User: The target is an XRE family transcriptional regulator from Bacteroidota, possibly just one domain of it.

Target sequence: MMTNTNLPSEIEQYVIDFVKQLRKDRKLSQEDIGNIIGVSRSYIQDIESLSRSATYNLDHINSLSDYFKLSPQAFLPPKAFPN

Starting nanobody, numbered sequentially along the chain: QVQLQESGGGSVQAGGSLRLSCVASGSISVVYIMDWYRQAPGKQRELVAGITIDGNPTYGDFVKGRFTISRDNAKNTVYLQMDSLKPEDTAVYYCAALVTTESLKIRKYWGHGTQVTVSS

Backbone model:
């Protein structure tokens, strides 16, 4: 059971939560985020959903950081998650 | 918990200046963005200015160079210098911050607001 999940890791979930909160903060839709990184709205919906079939990659993070005028480092947690 | 406290509001004649401050305190790891919003009676809350941790500002179109946002990262404090004030700037001004807490939760916090009144 546990070996077949595609759930995001703790660091992936942090990135997802950061982008979600950031888009809500600026009143951007899932479609708006999709337009920034060149994917469909449904791709963003999958990233943000409880089923978590997708996650952001580094190129996505670079595009989002440029749009929001933050360092790409801001999208990562300030400390590692413990093992 | 995280708290935002605004200060510096008050009454001023048209053409005058005010400087707003907002300090974020509590169980904070990082403050990524600090914003000023305003809301006049009967109107929707609107972004006045925001500034990222790297010092990159954004301004609402109505500002037209009259306001300057800045922040002191060591103090988790944001400032709004408001010059050439007009009666239409009369509103409650709210501080907001996008934060990662010490427990690594990403949250947006709001202050209680400070009244700015500009009389003609």
């Amino acid at each position: 059971m546990m070996t077949n999940t595609n759930l995001p890791s703790e660091i992936e979930q942090y990135v997802i939560d950061f982008v979600k909160q950031l888009r809500k903060d600026r009143k951007l839709s899932q479609e708006d985020i999709g337009n920034i990184i060149g994917v469909s709205r449904s791709y963003i919906q999958d990233i943000e959903s409880l089923s978590r079939s997708a996650t952001y990659n580094l190129d996505h993070i670079n595009s989002l950081s440029d749009y929001f005028k933050l360092s790409p480092q801001a999208f990562l947690p300030p400390k590692a998650f413990p093992n | 918990q995280v708290q935002l406290q605004e200060s510096g509001g008050g009454s001023v004649q048209a053409g005058g200046s005010l400087r707003l401050s907002c300090v974020a305190s509590g169980s904070i790891s990082v403050v990524y963005i600090m914003d000023w919003y305003r809301q006049a009676p009967g109107k929707q809350r609107e972004l006045v200015a925001g500034i990222t941790i790297d010092g990159n500002p954004t301004y609402g179109d109505f500002v037209k160079g009259r306001f300057t946002i800045s922040r002191d990262n060591a103090k988790n404090t944001v400032y709004l210098q408001m010059d050439s004030l007009k009666p239409e700037d009369t509103a409650v001004y709210y501080c907001a911050a996008l934060v990662t807490t010490e427990s690594l939760k990403i949250r947006k916090y709001w202050g209680h607001g400070t009244q700015v009144t500009v009389s003609s």

All the complexes discussed here are computer models, and the binding outcomes are predictions drawn from them, not measurements.

What does T52N do in the nanobody's CDR2?

Expert: This mutant is predicted to bind far more weakly. In the parent, the best design so far, Thr52 hydrogen-bonds to the backbone of the target's Lys69 and rests against Lys69 and Leu70. Asparagine can also form hydrogen bonds, but the mutant has no reliable modeled pose, so the cause of the drop is unclear.

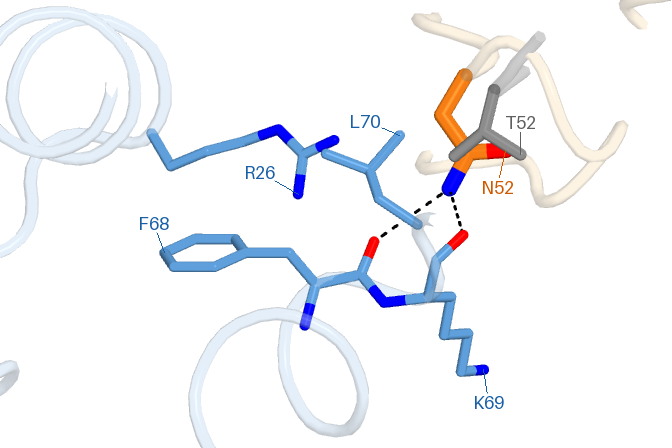
T52N beside the target's Phe68, Lys69 and Leu70, with the old side chain gray, the new one orange and target residues blue. Each close-up shows one of several predicted models, with close polar atoms joined by dashes; only those that persist from model to model count as bonds in the text.

User: What about Y32L in CDR1 together with L104V in CDR3?

Expert: The pair scores below the parent. Tyr32 hydrogen-bonds to the target's Tyr14 and lies against Phe18 and Ala74, whereas leucine keeps only Phe18. Val104 still touches the target's Phe81 but trades Pro78 for Tyr14. Other contacts shift too, including the loss of binder Thr52's backbone hydrogen bond. Smaller side chains may cover this hydrophobic surface less well, though neither mutation can be blamed individually.

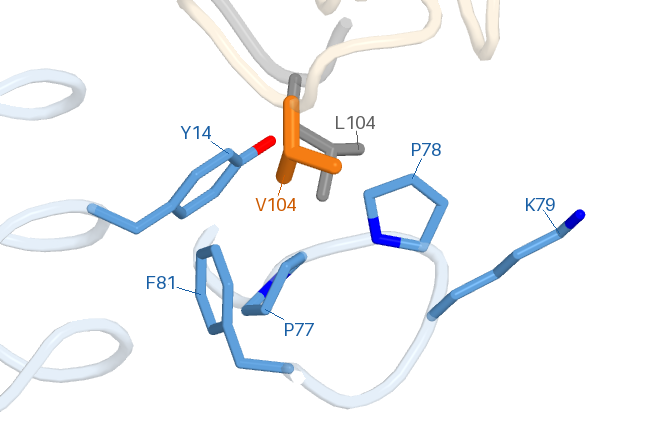
L104V near the target's Tyr14, Pro78 and Phe81.

User: And T58E, in CDR2?

Expert: It is predicted to bind more tightly. Thr58 has no lasting contact with the target, while the longer, negatively charged glutamate forms a salt bridge with the target's Arg26. That arginine already pairs with the binder's Asp35 and appears to have room for another acidic partner. This mutant becomes the parent.

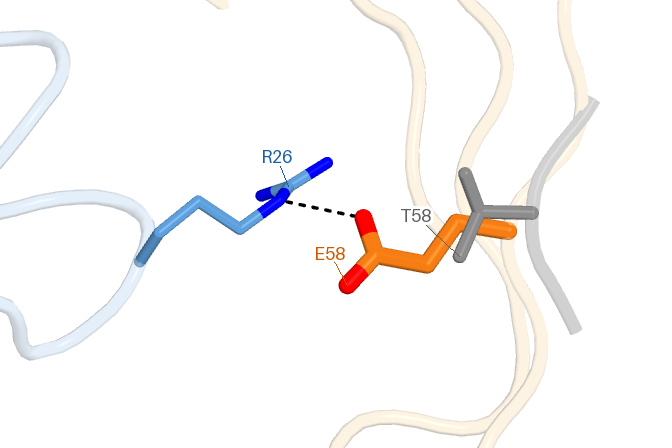
T58E and the target's Arg26.

User: How does Y32L fare when combined with D35Y?

Expert: It ranks far lower, and no convincing complex emerges. These CDR1 mutations remove both the hydroxyl that bonds to the target's Tyr14 and the charge that pairs with its Arg26. Either loss could matter, and this mutant cannot separate them.

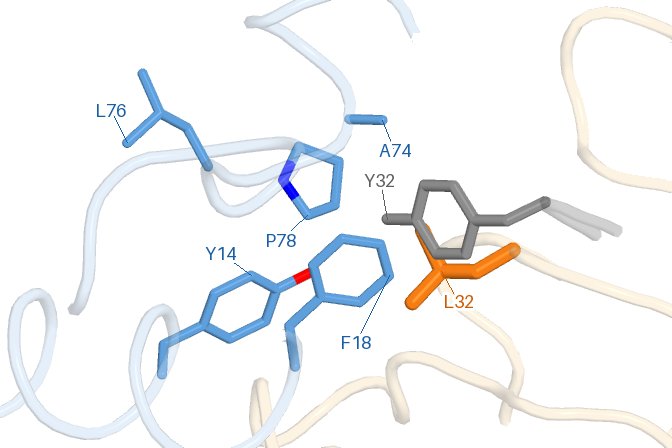
Y32L among the target's Tyr14, Phe18 and Ala74.

User: What happens with S29L, also in CDR1?

Expert: The mutation is predicted to be tolerated, with no real gain or loss. Ser29 only grazes the target's Pro78, and leucine settles against it. The binder's Val30, Thr100 and Leu104 already contact that proline, so further coverage may add little. The parent keeps serine.

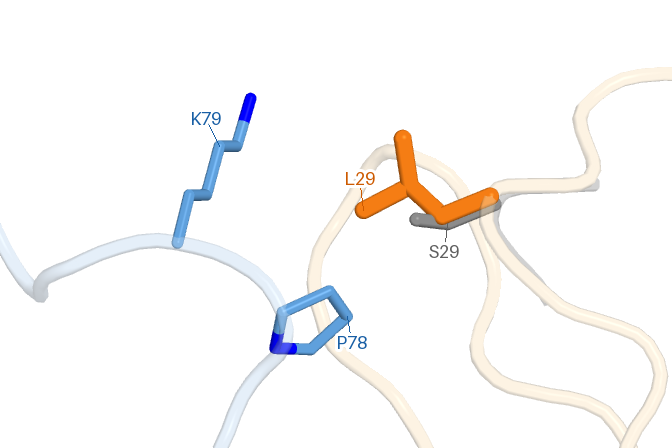
S29L next to the target's Pro78 and Lys79.

User: Suppose Y32W, D35E, I53T and T100K are made at once?

Expert: That combination is predicted to be severely damaging, and its placement on the target is uncertain. In the parent, Tyr32 and Thr100 both hydrogen-bond to the target's Tyr14, Asp35 pairs with Arg26, and Ile53 just brushes Leu70. Glutamate preserves the charge at 35 but lengthens the side chain, and lysine brings a charge to a largely hydrophobic patch. No single culprit can be identified.

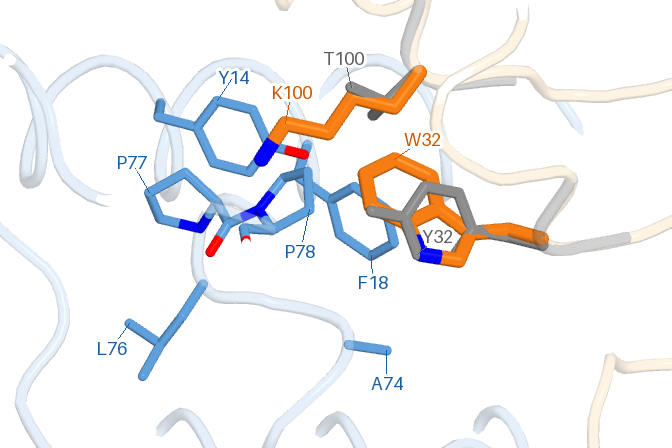
Y32W and T100K overlaid on the parent's pose, near the target's Tyr14, Phe18 and Pro78.

User: What does Y32W do by itself?

Expert: It scores below the parent. Tryptophan retains the contacts with the target's Phe18 and Ala74 but loses the hydrogen bond to Tyr14, and the binder's Thr52 no longer leans on the target's Lys69. An aromatic ring alone seems insufficient here, probably because tyrosine supplies both the packing and a well-placed hydroxyl.

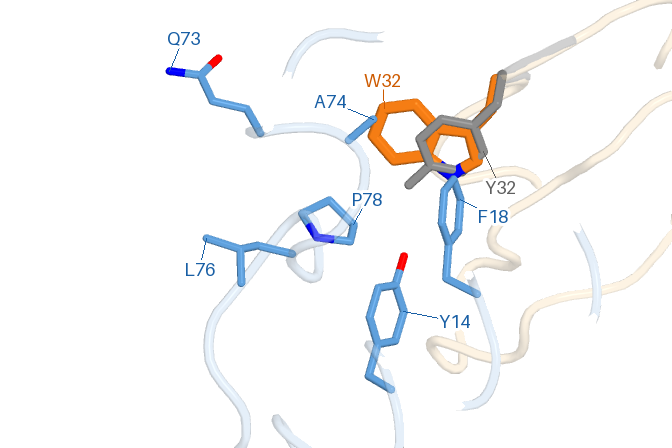
Y32W with the target's Tyr14, Phe18 and Ala74.

User: And D35Y by itself?

Expert: Predicted binding is much weaker, with no dependable pose. Asp35 forms a salt bridge with the target's Arg26, despite sitting near the like-charged Asp25. A bulky, neutral tyrosine cannot replace that pairing and may crowd the site. This mutation alone could account for the large drop seen when it accompanies Y32L.

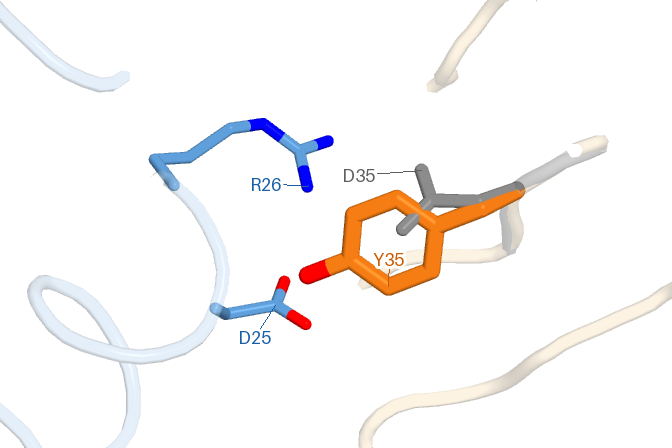
D35Y overlaid on the parent's pose, beside the target's Asp25 and Arg26.

User: What if E58A replaces the glutamate in CDR2?

Expert: The mutant ranks lower. Alanine makes no sustained contact, so this position's salt bridge to the target's Arg26 disappears, as does the binder Thr52's packing against the target's Lys69. Both threonine and alanine trail glutamate here, which supports the idea that reaching the arginine with a negative charge is what helps.

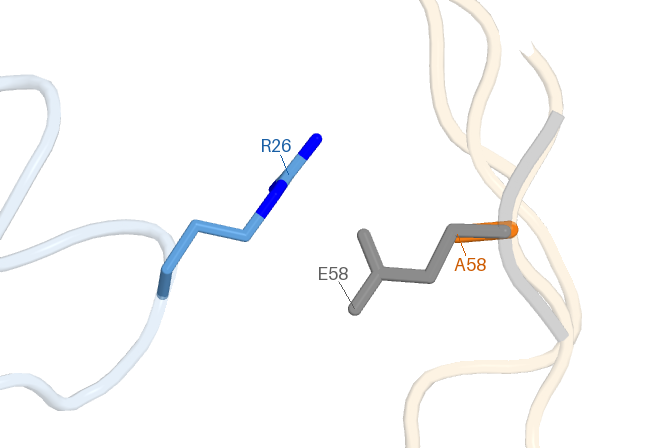
E58A and the target's Arg26.

User: How about G55L with N56F, both in CDR2?

Expert: Together they are predicted to be advantageous. Position 55 stays clear of the target as either glycine or leucine. Phe56 gives up asparagine's hydrogen bond to the backbone of the target's Lys69 but still lies against that residue. The ring may suit lysine's long hydrocarbon stem, or Leu55 may influence the loop's shape; the contacts do not settle it. Both mutations join the parent.

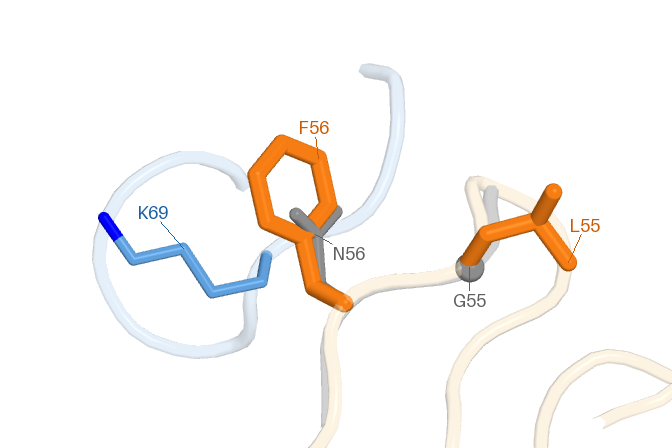
N56F and G55L near the target's Lys69.

User: What is the effect of D54V plus L104D?

Expert: This mutant scores far below the parent. Asp54 hydrogen-bonds to the backbone of the target's Ser71, which valine's side chain cannot do. Leu104 covers the target's Pro78, Lys79 and Phe81, whereas aspartate merely skims Tyr14 and Pro78. The binder's Val30 and Thr100 also lose packing, although its Ile33 gains some against the target's Arg26. Both substitutions look chemically mismatched, but their separate costs are unknown.

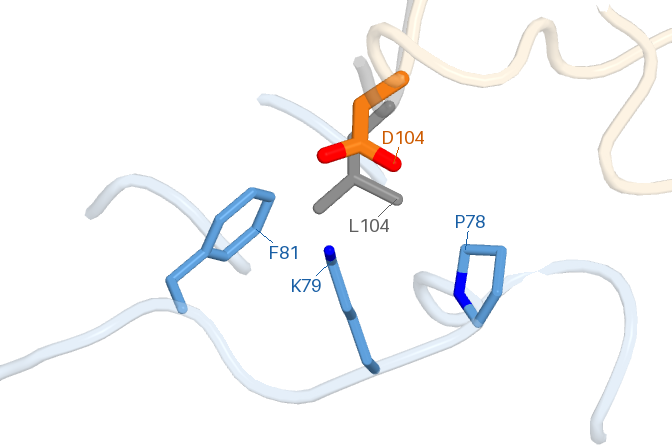
L104D by the target's Pro78, Lys79 and Phe81.

User: What about L98S in CDR3?

Expert: It is predicted to bind more weakly. Leu98 nestles against Gln21 and Leu22 on a target helix. Serine loses those contacts and instead hydrogen-bonds to the target's Asp25. The new bond apparently does not make up for the missing nonpolar bulk.

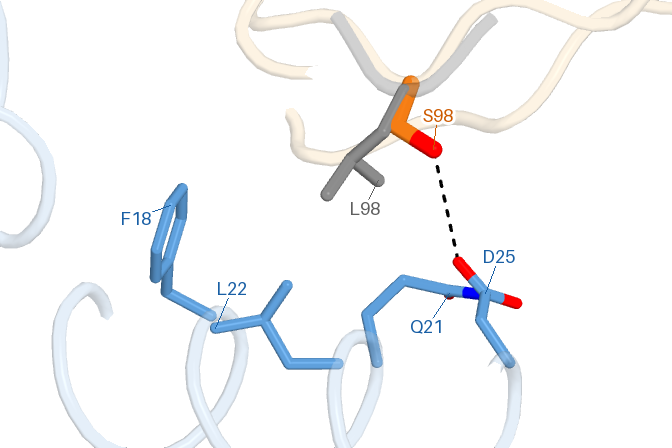
L98S facing the target's Gln21, Leu22 and Asp25.

User: How does the set S29H, D35Y, E58P and L104F compare?

Expert: It ranks much lower and yields no trustworthy pose. Both acidic partners of the target's Arg26 are removed, and D35Y is already predicted to be very damaging alone. The result therefore says little about histidine at 29 or phenylalanine at 104, where the parent's residues lie by the target's Pro78.

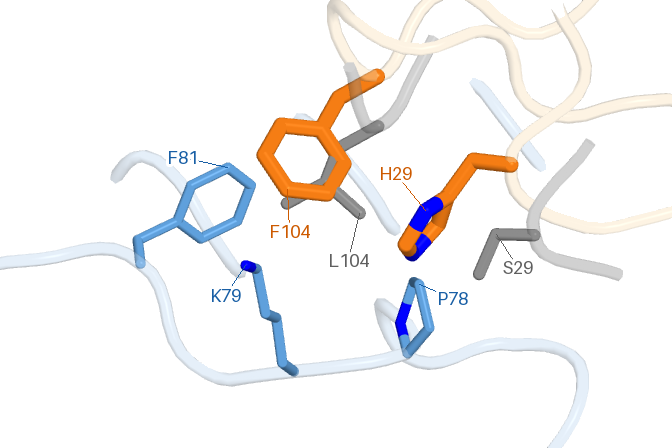
L104F and S29H near the target's Pro78, Lys79 and Phe81.

User: What happens when T52N is paired with L98M?

Expert: The pair scores about level with the parent. Asn52 hydrogen-bonds to the backbones of the target's Phe68 and Lys69 and touches Leu70, though it loses threonine's packing on Lys69. Met98 keeps the target's Gln21 and Leu22 and also reaches Phe18, while the binder's Tyr37 bonds to the backbone of the target's Asp25.

Asparagine can thus be accommodated at 52, despite its large predicted cost in the starting design. The difference could come from Met98 or from the CDR2 mutations adopted since. The parent is unchanged.

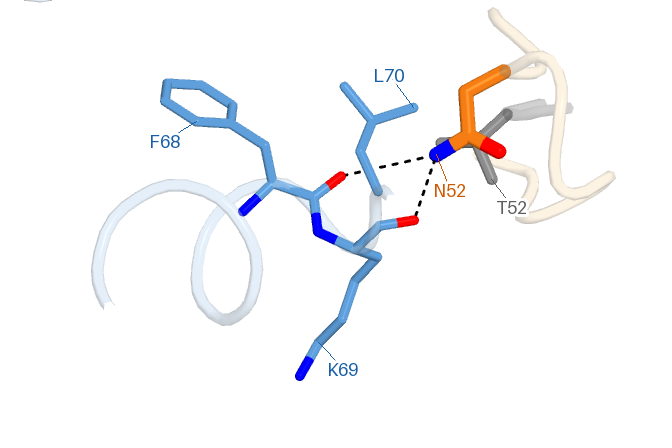
T52N alongside the target's Phe68, Lys69 and Leu70.

User: And Y32V, D35E, T52V and I106V together?

Expert: They are predicted to be highly damaging, leaving the binding mode unresolved. Valines at 32 and 52 cannot make the parent's side-chain hydrogen bonds to the target's Tyr14 and Lys69. Glu35 lengthens a partner of the target's Arg26, and Val106 shortens a residue lying across its Tyr14, Asp17, Phe18 and Gln21. The loss cannot be assigned to any one of these.

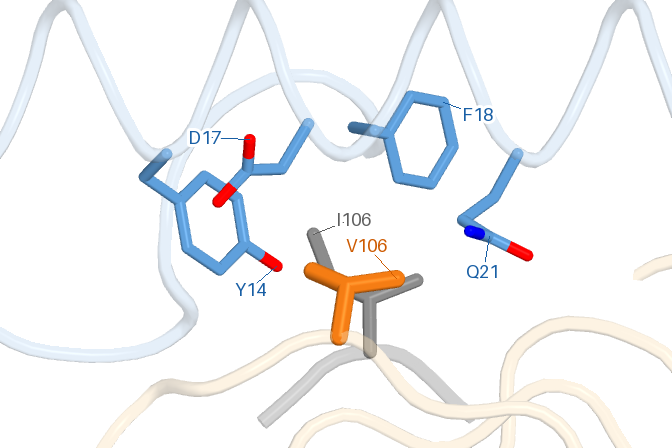
I106V against the target's Tyr14, Asp17, Phe18 and Gln21.

User: What do V30I, D54S, F56D and K108Y do as a group?

Expert: The mutant falls far below the parent in the ranking, without a credible pose. In the parent, Val30 touches the target's Pro78, Asp54 bonds to the Ser71 backbone, Phe56 rests on Lys69, and Lys108 forms a salt bridge with Asp25. All those sites change at once, so the responsible mutation remains unknown.

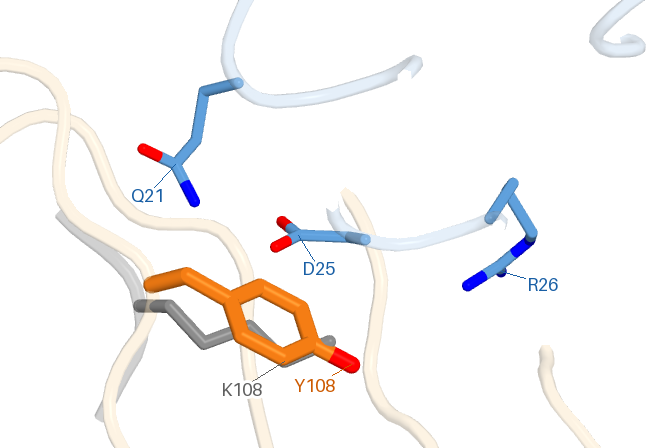
K108Y near the target's Gln21, Asp25 and Arg26.

User: What about T52N and L98M combined with I106V and K108S?

Expert: This mutant is predicted to bind more tightly. Asn52 and Met98 make the same contacts as before, and Val106 keeps the target's Tyr14, Phe18 and Gln21 while letting go of Asp17. Lys108 pairs with the target's Asp25 but sits close to the positive Arg26; serine drops that charge and hydrogen-bonds to Gln21 and Asp25. From the binder's framework, Tyr37 bonds to the target's Asp25 backbone and Leu47 meets its Arg26.

Since T52N with L98M is roughly neutral, the gain seems to depend on adding I106V, K108S or both. All four are carried into the parent.

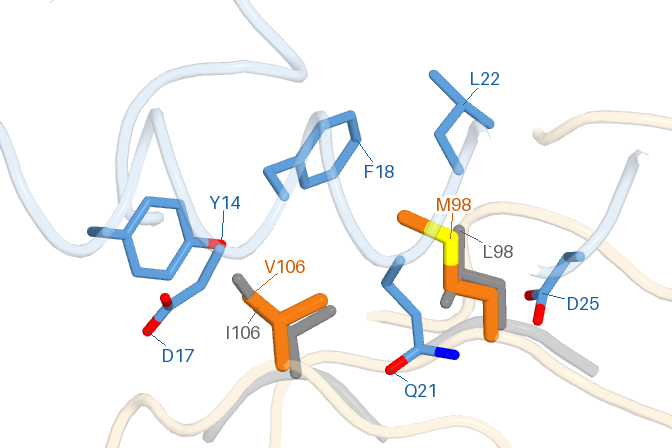
I106V and L98M along the target's Tyr14, Phe18, Gln21 and Leu22.

User: How does Y32K fare?

Expert: It scores far below the parent. Lysine still hydrogen-bonds to the target's Tyr14 and touches Phe18, and it adds bonds to the backbones of Ala74 and Leu76. However, the ring's packing on Ala74 is gone, and the binder's Asn52 and Asp54 lose their bonds to the target's Phe68 and Ser71. Placing a charge in this hydrophobic patch may be costly and may shift the binder, outweighing the new hydrogen bonds.

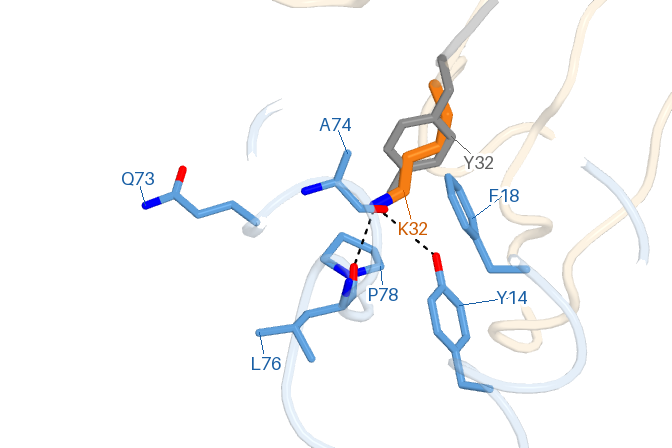
Y32K among the target's Tyr14, Phe18, Ala74 and Leu76.

User: Which design is best overall, and what does this target want from a binder?

Expert: The best carries T52N, G55L, N56F, T58E, L98M, I106V and K108S. It ranks far above the starting nanobody, and its interface is modeled with confidence.

Final sequence: QVQLQESGGGSVQAGGSLRLSCVASGSISVVYIMDWYRQAPGKQRELVAGINIDLFPEYGDFVKGRFTISRDNAKNTVYLQMDSLKPEDTAVYYCAAMVTTESLKVRSYWGHGTQVTVSS

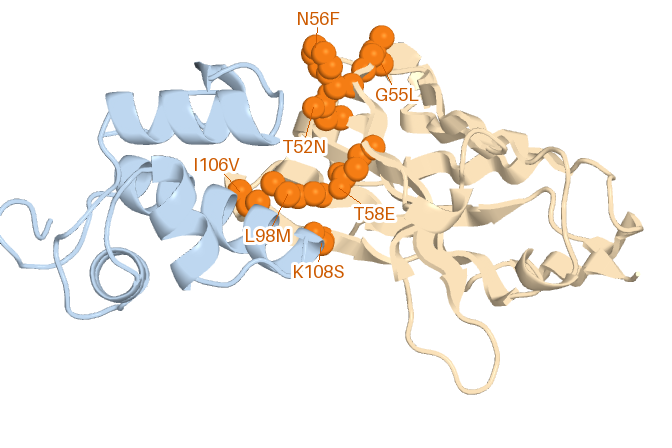
The final complex, with the target pale blue, the binder pale orange and side chains that differ from the start shown as orange spheres.

The predictions favor tyrosine at binder position 32, offering a ring to the target's Phe18 and Ala74 and a hydroxyl to Tyr14. They also favor acidic partners for the target's Arg26, namely the binder's Asp35 and Glu58.

Along the target helix carrying Phe18, Gln21 and Leu22, the preferred design places hydrophobic residues at 98 and 106 and a small polar one at 108. Its Val30, Thr100 and Leu104 cover the surface around the target's Pro78. Against the target's Phe68 to Ser71, it uses Asn52 and Asp54 for backbone hydrogen bonds and Phe56 for packing. Evidence for most of these comes from combined mutations, and Asn52 depends on its context.

The predictions argue against replacing Tyr32, removing the charge at 35 or 58, and shrinking 98 to serine. More tentatively, they discourage aspartate at 104 and valine at 54. Extra contacts alone are not enough: those gained by Leu29, Ser98 and Lys32 bring no improvement in predicted binding.